A binder at this site on SKP1-like protein 1B from Cryptomeria japonica faces a mixed chemical problem: it must cover greasy helical side chains, satisfy the backbone of an exposed strand, and accommodate polar and acidic loops. The binder here was an antibody Fv. All structures and changes in binding were predicted, and none was measured.

Target: MAEERNVILLSSDNEQFHVEFEEALQMKYVKNVIKLQGDDKKFIKDSDSDRVLTVTNVSSSIFKKVIEYIRYHLEANKSNKPKEEVKNWDTQFVNVNEQILVNLLMAADFLDVSNLLDLLCQTVADKIKDLSPEQIRERFNIKNDFTPEEEDQIRREIQWAFD

Starting Fv: VH: QVQLVQSGGEVKKPGASVKVSCKASGYAVEYYPLSWVRQAPGQGLEWMGWIILHKGGTNYEQKFQGRVTMTTDTSTGTAYMELRSLTSDDTAVYYCARGLLLVIRDPDSEPESVWGQGTTVTVSS VL: DIQLTQSPDSLAVSLGERATINCKSSQSLSVLDGKINLLAWYQQKPGQPPKLLIYWGSNRASGVPDRFSGSGSGTDFTLTISSLQAEDVAVYYCQQHYNDTVTFGGGTKVDIK

Computed backbone of the complex, before any changes:
């Protein structure tokens, strides 16, 4: 029976997440940090050692959702789920309030989860495609208490929607 | 071997701004927070914030929010800290530092703690 | 904001004697069900940047002499120098990085009596 390797990830608020090695590698940020700390053979050779990685800049509430997305898509790919079923799941996954949606977008960008980032950018673009620039600013600035850094990141990720 | 090399000392007048650079060696430092810490003469260490060169994520200490801007140039591996509206209370040695936020526990590897040499900023009339 | 209070502010210890420095946090720094404490100790000599001595509450950094040890958990932490040497004259700082922020203690100056 194959030995399962897990990575312990700590969110910015220090909640622990036990993820399989394959799941961790779907986040390119995590993949690159693991490479810098050692290679895959350290995980295999030192199976009794706890390996803990702090994921800076991603809160536990958002990290749960990123991990949920990764787990679903890995399973969907392994079981060859129909494309329509996956699309419906994605539609429900992003059916969240705007604050959560933007926080997910920022986390997906930071963690380098390309498929999730693409989904989130498209979702935001669809929500604002019929809004004026003033309506976009009002909706994102008044209802969502974003810092200047968060606003800049959002602007960069959806720049095509503003121009 | 990871090294942090900072720009040279500066003398500024009150109301001016200062921009200190910190050149990080090696690709490895891109994914860990790089902190800025200052120390006024005869005083303790004061954390100002961190930046991650990857994607430019920042976290500023509340005292400096609105006066500090931290940026990166990933093509050169250089981080910058700009402090605006200087007063004499900003006279200090400014350090960049890696390893203040330790990201992994591994019994076979050492945590990497690296500090720049420091940049003296003097604010006087 | 997490506050770190060091005591004492200064300490004079005879060569070869034990030096004890305390650091108290305004909230628990424990993670992973108490397995890790996000508290470090630094040594700083005049004109030099700080040097890491202890990480995660009790782990000695590479190249740090065995006479340095860290202990404690949760909110109360101690740095012990079991047999003070002349080269240990410095200022010592505790440092936390809970919730992705950093706080330093006020420092403890250690001198030879």
């Amino acid at each position: 029976m194959a030995e399962e390797r897990n990575v312990i990830l700590l969110s910015s608020d220090n909640e622990q997440f036990h993820v399989e090695f394959e799941e961790a590698l779907q986040m390119k940020y995590v993949k690159n940090v693991i490479k810098l700390q050692g290679d895959d053979k350290k995980f295999i050779k030192d199976s009794d050692s706890d390996r803990v990685l702090t994921v800076t800049n991603v809160s536990s509430s958002i990290f749960k959702k990123v991990i949920e997305y990764i787990r679903y898509h890995l399973e969907a790919n392994k079981s060859n789920k129909p494309k329509e079923e996956v699309k419906n799941w994605d539609t429900q996954f992003v059916n969240v309030n705007e604050q959560i949606l933007v926080n997910l977008l920022m986390a997906a960008d930071f963690l380098d989860v390309s498929n999730l980032l693409d989904l989130l950018c498209q979702t935001v673009a669809d929500k604002i495609k019929d809004l004026s620039p003033e309506q976009i600013r009002e909706r994102f600035n008044i209802k969502n208490d974003f810092t200047p850094e968060e606003e800049d990141q959002i602007r960069r990720e959806i720049q095509w929607a503003f121009d | 071997q990871v090294q942090l090399v900072q720009s040279g000392g500066e003398v500024k007048k009150p109301g001016a701004s200062v921009k200190v650079s910190c050149k990080a060696s090696g690709y490895a430092v891109e994914y860990y927070p790089l902190s800025w810490v200052r120390q006024a003469p005869g005083q303790g260490l004061e954390w100002m914030g961190w930046i991650i060169l990857h994607k430019g994520g920042t976290n500023y200490e509340q005292k400096f929010q609105g006066r500090v801007t931290m940026t990166t140039d990933t093509s050169t591996g250089t981080a910058y800290m700009e402090l605006r509206s200087l007063t004499s209370d900003d006279t200090a040695v400014y350090y960049c530092a890696r390893g203040l936020l330790l990201v992994i526990r591994d019994p076979d590897s050492e945590p990497e703690s690296v500090w720049g040499q420091g940049t003296t900023v003097t604010v006087s009339s | 904001d997490i506050q770190l209070t060091q005591s004492p502010d200064s300490l004079a210890v005879s060569l070869g004697e034990r030096a004890t420095i305390n650091c108290k946090s305004s909230q628990s720094l424990s993670v992973l069900d108490g397995k890790i404490n996000l508290l470090a100790w630094y040594q700083q000599k005049p004109g030099q940047p700080p040097k890491l001595l202890i990480y995660w509450g009790s782990n000695r950094a590479s190249g740090v002499p065995d006479r340095f040890s860290g202990s404690g958990s949760g909110t109360d932490f101690t740095l012990t120098i079991s047999s003070l040497q002349a080269e240990d004259v410095a200022v010592y700082y505790c440092q936390q990085h809970y919730n992705d922020t950093v706080t330093f203690g006020g420092g403890t100056k250690v001198d030879i009596k």

Numbering runs sequentially along each chain. Antibody residues are marked heavy or light; all others are the target's.

## Heavy I104T and R105P, light K35W

With heavy I104T, heavy R105P and light K35W, predicted affinity fell far below that of the starting baseline. No reliable pose emerged. In CDR-H3, heavy Ile104 had rested against Gln37, and heavy Arg105 had paired backbones with Val52, while light Lys35 had no stable partner. Proline lacks an amide hydrogen and may have spoiled that pairing, though the edits were not separated.

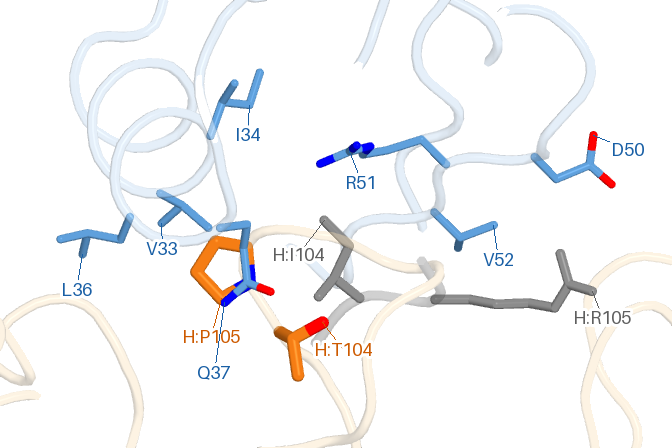
Heavy R105P and I104T laid onto the earlier pose near Gln37 and Val52, with old side chains gray, new ones orange and target residues blue. The close-ups each come from a single predicted structure, whose polar contacts are dashed; the description keeps to bonds found in a majority of the models.

## Heavy Y32L, G57N and P107G

The heavy Y32L, G57N and P107G mutant rose above the baseline in computed affinity and replaced it. Heavy Leu32 in CDR-H1 traded tyrosine's Val33 contact and Gln37 hydrogen bond for packing on Leu36, a natural aliphatic partner. Heavy Asn57 in CDR-H2 reached Phe110 and hydrogen-bonded to Gln153, which glycine had not done. Heavy Gly107 only grazed Asp50, and heavy Leu102 gained a backbone bond to Thr54. Any of these could have contributed.

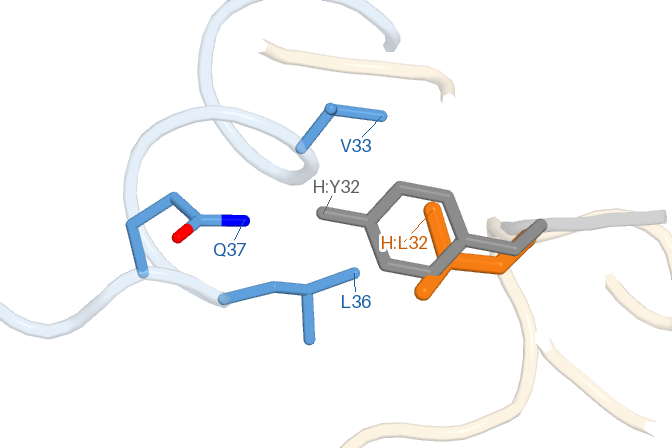
Heavy Y32L beside Val33, Leu36 and Gln37.

## Heavy N57K, light L38W

Making heavy N57K and light L38W was predicted to leave binding much poorer. The complex could not be placed with confidence. Lysine may have been a poor substitute for the compact amide at Phe110 and Gln153, or tryptophan too bulky where light Leu38 had only brushed Asn14.

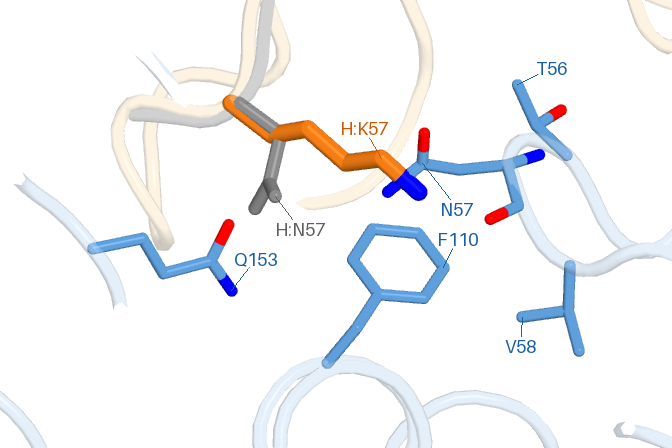
Heavy N57K laid onto the earlier pose near Phe110 and Gln153.

## Heavy P33Y and D106E

With heavy P33Y and D106E, modelled binding went down sharply. Heavy Pro33 had sat against Thr56 and heavy Asp106 against Lys42. Both replacements were larger, so crowding was plausible, but there was no trustworthy pose to inspect.

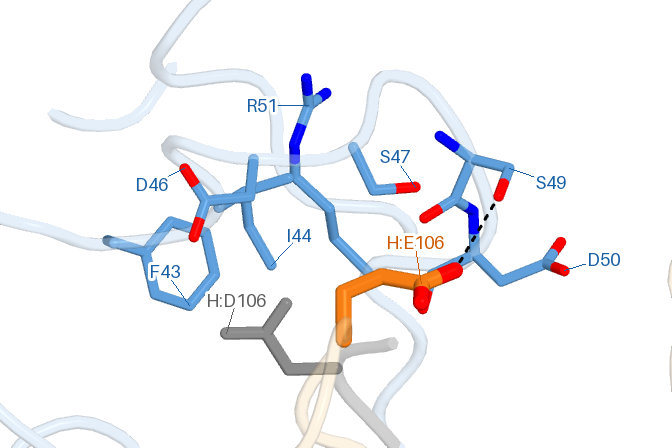
Heavy D106E with Phe43, Asp50 and Arg51.

## Heavy V103Y and I104Y

The binder bearing heavy V103Y and I104Y was predicted to engage the target less tightly than the baseline. Heavy Tyr103 kept valine's packing on Val33 and Leu53 but lost its backbone pairing with Thr54. Heavy Ile104 had nestled among Ile34, Gln37, Phe43 and Leu53, whereas tyrosine merely skimmed Val52 and Leu53. The rings apparently fitted this surface less well than branched aliphatics.

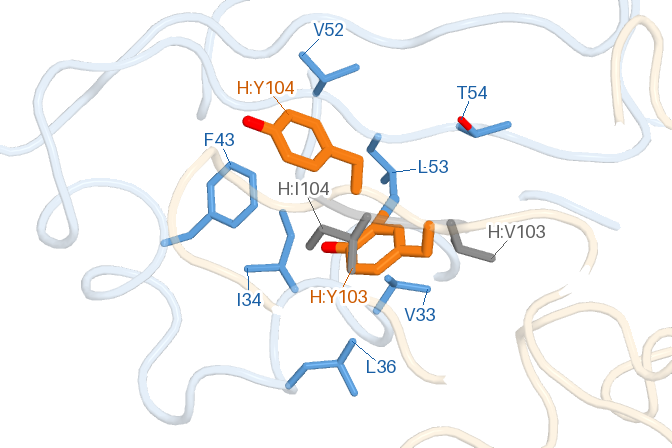
Heavy V103Y and I104Y near Val33, Leu53 and Thr54.

## Heavy D106E, light L32N

In the heavy D106E and light L32N mutant, the computed hold on the target was far weaker. Heavy Glu106 lay against Arg51 instead of Lys42. In CDR-L1, light Leu32 had covered Ile8, Leu10, Gln16 and Val52; asparagine retained only Gln16, adding a hydrogen bond. That was probably poor compensation for uncovering a hydrophobic patch. The bond from heavy Leu102 to Thr54 also disappeared.

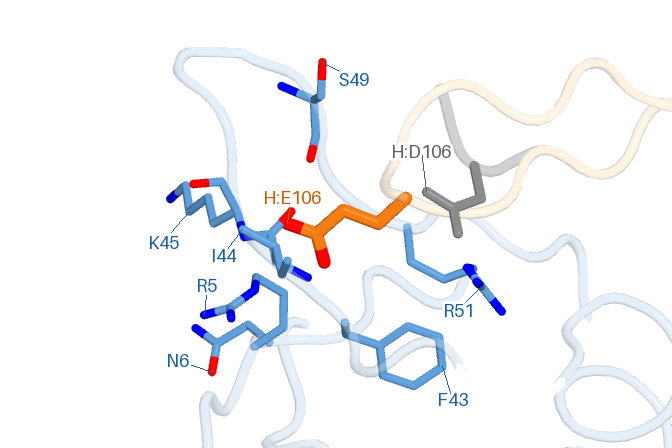
Heavy D106E near Phe43 and Arg51.

## Heavy L102M, light L32I

Heavy L102M with light L32I roughly matched the baseline in predicted affinity and was not kept. Light Ile32 missed Ile8 but still covered Leu10, Gln16 and Val52, and light Val31 picked up Leu10. Heavy Met102 lost the backbone bond to Thr54. An aliphatic swap on the patch seemed tolerable.

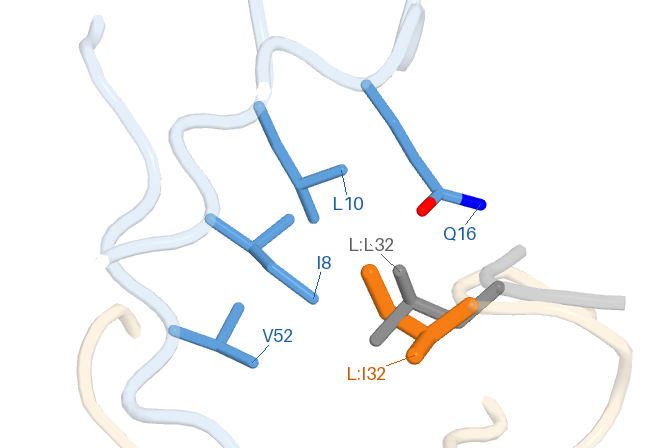
Light L32I with Ile8, Leu10, Gln16 and Val52.

## Heavy D108N, light D100F

The heavy D108N and light D100F mutant sank well below the baseline in modelled affinity. Heavy position 108 had no lasting contact either way. In CDR-L3, light Asp100 had touched Ser12 and Thr56 and hydrogen-bonded to the Asn57 backbone. Phenylalanine lay on Thr54 and Thr56 but could not supply that bond, a likely cost. Heavy Lys55 also stopped packing on Asp109.

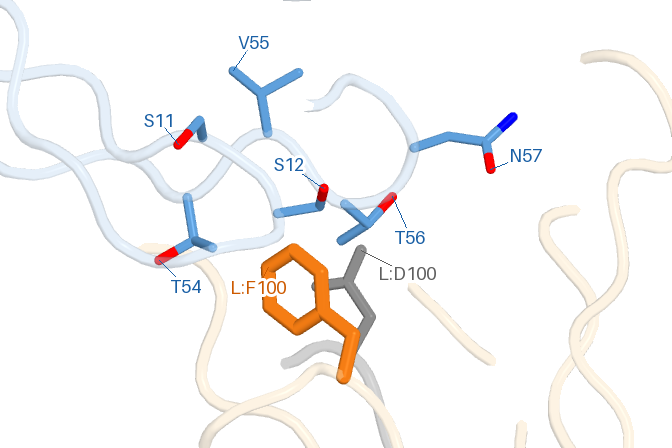
Light D100F near Ser12, Thr56 and Asn57.

## Heavy P33N, light D33L

With heavy P33N and light D33L, binding was expected to be far poorer. Asparagine scarcely reached Thr56, and light Leu33 gave up a marginal Gln16 contact. Heavy Tyr31 lost its hydrogen bonds to Tyr29 and Asn32, and heavy Trp50 left Thr56, although heavy Gly107 gained a bond to Ser49. Proline may have been holding CDR-H1 in shape.

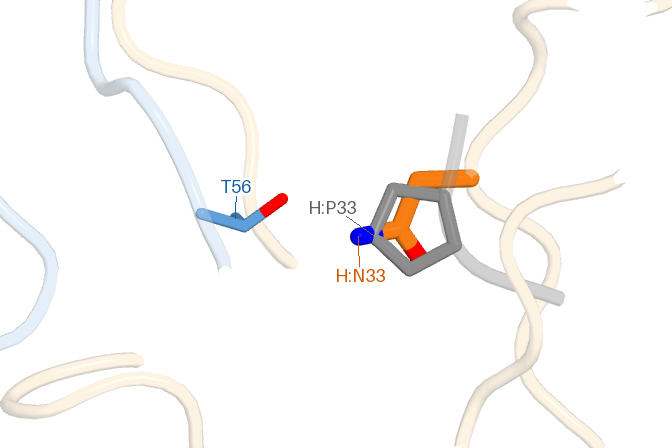
Heavy P33N beside Thr56.

## Heavy L102Q and D106G

Predicted binding went up with heavy L102Q and D106G, and this mutant became the baseline. The pose shifted. Heavy Gly106 exchanged the Lys42 contact for backbone pairing with Val52, while heavy Gln102 made no persistent contact. Heavy Ile104 moved from Gln37 and Leu53 onto Val52 and took over the Thr54 backbone pairing from heavy Val103. Glycine's flexibility may have let the loop settle along the strand in a new register.

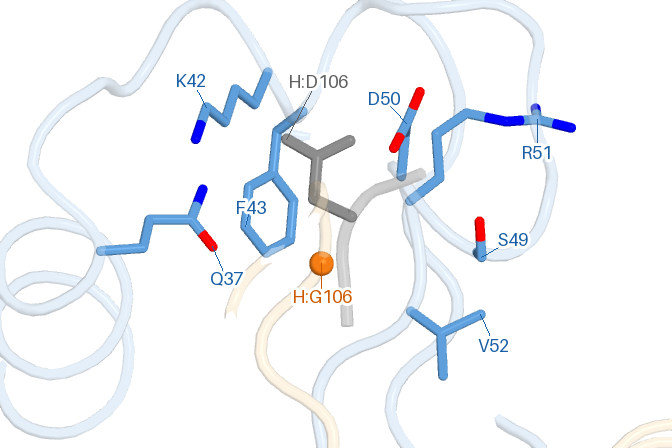
Heavy D106G with Lys42 and Val52.

## Light Y98N and D100T

The binder carrying light Y98N and D100T gripped less tightly than the baseline in the prediction. Light Asn98 barely reached Asn14, where the tyrosine ring had packed. Light Thr100 kept Ser12 but lost Thr56 and the Asn57 bond. Heavy Ile104 also lost its Thr54 pairing, and new contacts, including a salt bridge from light Lys35 to Asp50, apparently did not compensate.

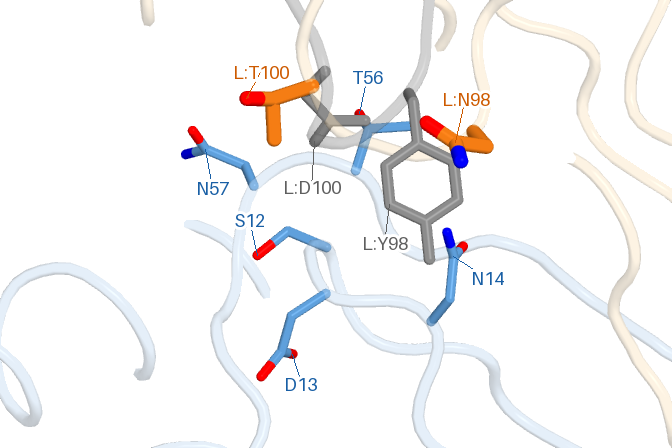
Light D100T and Y98N near Ser12, Asn14 and Asn57.

## Heavy P33T, light D100F

With heavy P33T and light D100F, the predicted hold was much weaker. In a shifted pose, heavy Thr33 left Thr56 and only grazed Tyr29. Light Phe100 spread over Thr54, Val55 and Thr56 without the Asn57 bond. Heavy Tyr31 again lost both hydrogen bonds, supporting a structural role for the proline.

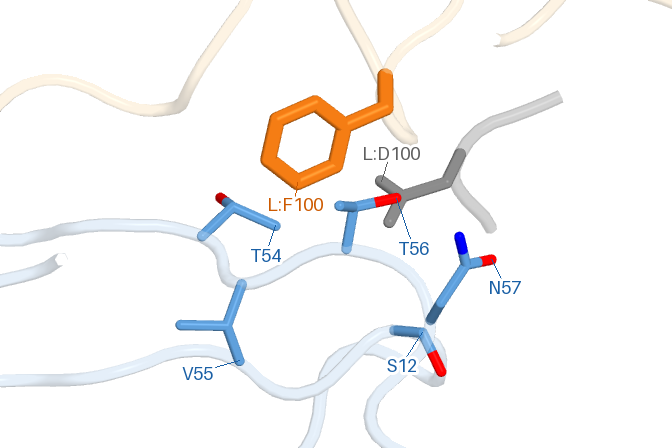
Light D100F near Thr54, Val55 and Thr56.

## Heavy H54Y, light D100N

Heavy H54Y with light D100N left computed affinity about level, so the baseline stayed. Heavy Tyr54 packed on Tyr29 and Phe110, which histidine had only brushed, and bonded to the Phe110 backbone. Light Asn100 swapped the Asn57 bond for backbone bonds to Ser12 and Thr56, suggesting that a small polar group could serve without a charge. Losses elsewhere, including the salt bridge from heavy Lys55 to Asp112, may have offset the gains.

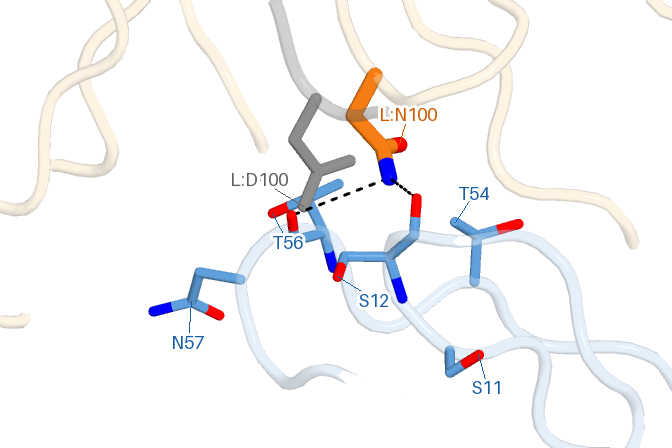
Light D100N with Ser12, Thr56 and Asn57.

## Heavy Y31F, light D100Y

The heavy Y31F and light D100Y mutant dropped far below the baseline in predicted affinity. Heavy Phe31 stayed on Tyr29 and Asn32 and added Leu36, but lacked the hydrogen bond to Asn32. Light Tyr100 bonded to the Thr54 and Val55 backbones instead of Asn57. The pose shifted and heavy Ile104 lost its Thr54 pairing, so a ring at light 100 may have been disruptive even with a hydroxyl.

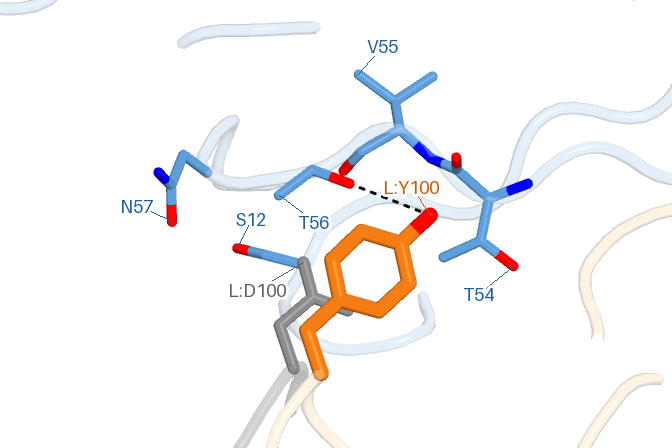
Light D100Y near Thr54, Val55 and Asn57.

## Heavy P33R and H54F

Heavy P33R with H54F was likely to make binding far poorer. No dependable pose was found. Heavy His54 had only skirted Tyr29, Phe110 and Asp112, and tyrosine had been accommodated there. Suspicion therefore fell more on replacing the proline at Thr56 with a long, charged arginine.

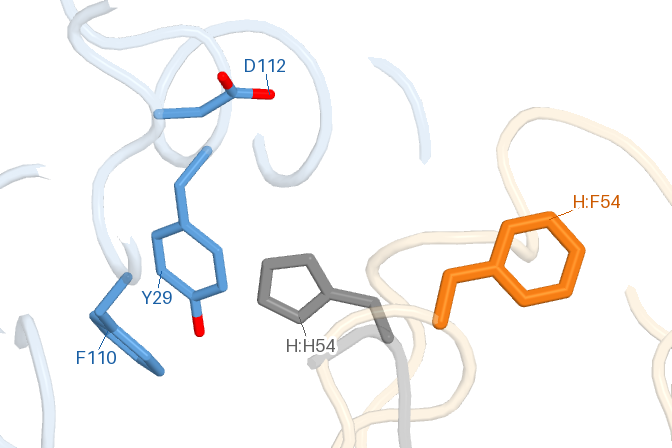
Heavy H54F with Tyr29, Phe110 and Asp112.

## Heavy A28K and S109N

With heavy A28K and S109N, modelled binding went up, and both edits were kept. Neither original residue had a stable target contact. Heavy Lys28 still had none, and heavy Asn109 just brushed Lys42, so the contacts did not explain the gain.

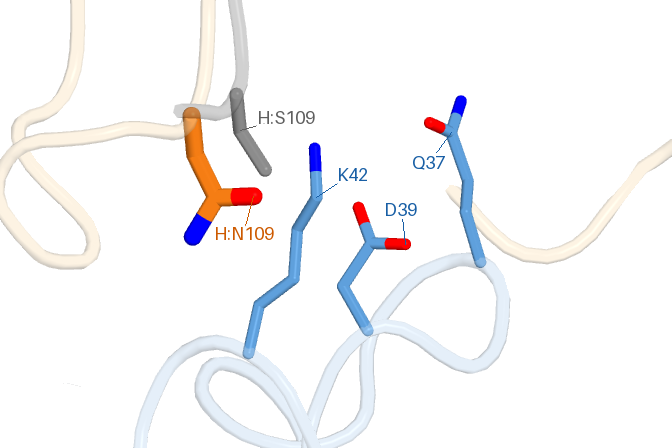
Heavy S109N near Gln37, Asp39 and Lys42.

## What the target wants

That mutant was the best overall, predicted to bind far better than the start through a confidently modelled interface. It carried heavy A28K, Y32L, G57N, L102Q, D106G, P107G and S109N.

Final Fv: VH: QVQLVQSGGEVKKPGASVKVSCKASGYKVEYLPLSWVRQAPGQGLEWMGWIILHKGNTNYEQKFQGRVTMTTDTSTGTAYMELRSLTSDDTAVYYCARGLLQVIRGGDNEPESVWGQGTTVTVSS VL: DIQLTQSPDSLAVSLGERATINCKSSQSLSVLDGKINLLAWYQQKPGQPPKLLIYWGSNRASGVPDRFSGSGSGTDFTLTISSLQAEDVAVYYCQQHYNDTVTFGGGTKVDIK

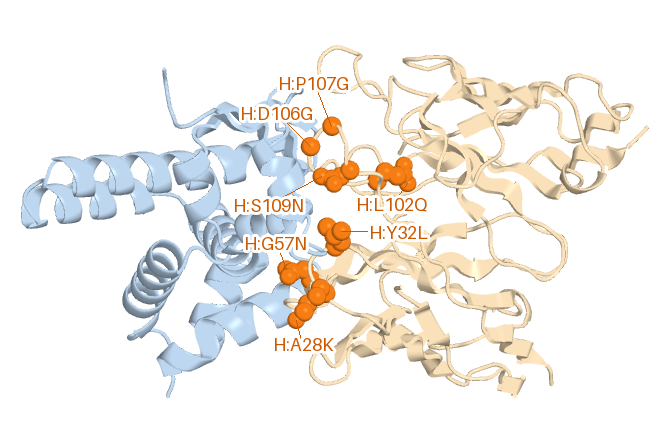
The final complex, with the target pale blue, the binder pale orange and side chains that differ from the start as orange spheres.

Because edits always came in groups, individual preferences remained inferences. The predictions favored a CDR-H3 that paired backbones with the target strand, heavy Ile104 at Thr54 and heavy Gly106 at Val52, with branched aliphatics at heavy 103 and 104. On the helix bearing Tyr29 and Leu36, they favored hydrogen-bonding heavy Tyr31 and aliphatic heavy Leu32, followed by heavy Pro33 against Thr56. Near Phe110, the best design used heavy Ile52 and the compact heavy Asn57, with heavy Lys55 answering Asp109 and Asp112.

In the light chain, the predictions favored leucine or isoleucine at 32 over Leu10 and Val52, tyrosine at 98 against Asn14, and aspartate or asparagine at 100 to bond with target backbone. They disfavored combinations that replaced heavy Pro33, lengthened heavy 106 to glutamate, made light 32 polar, or put aromatic rings at heavy 103 and 104 or light 100.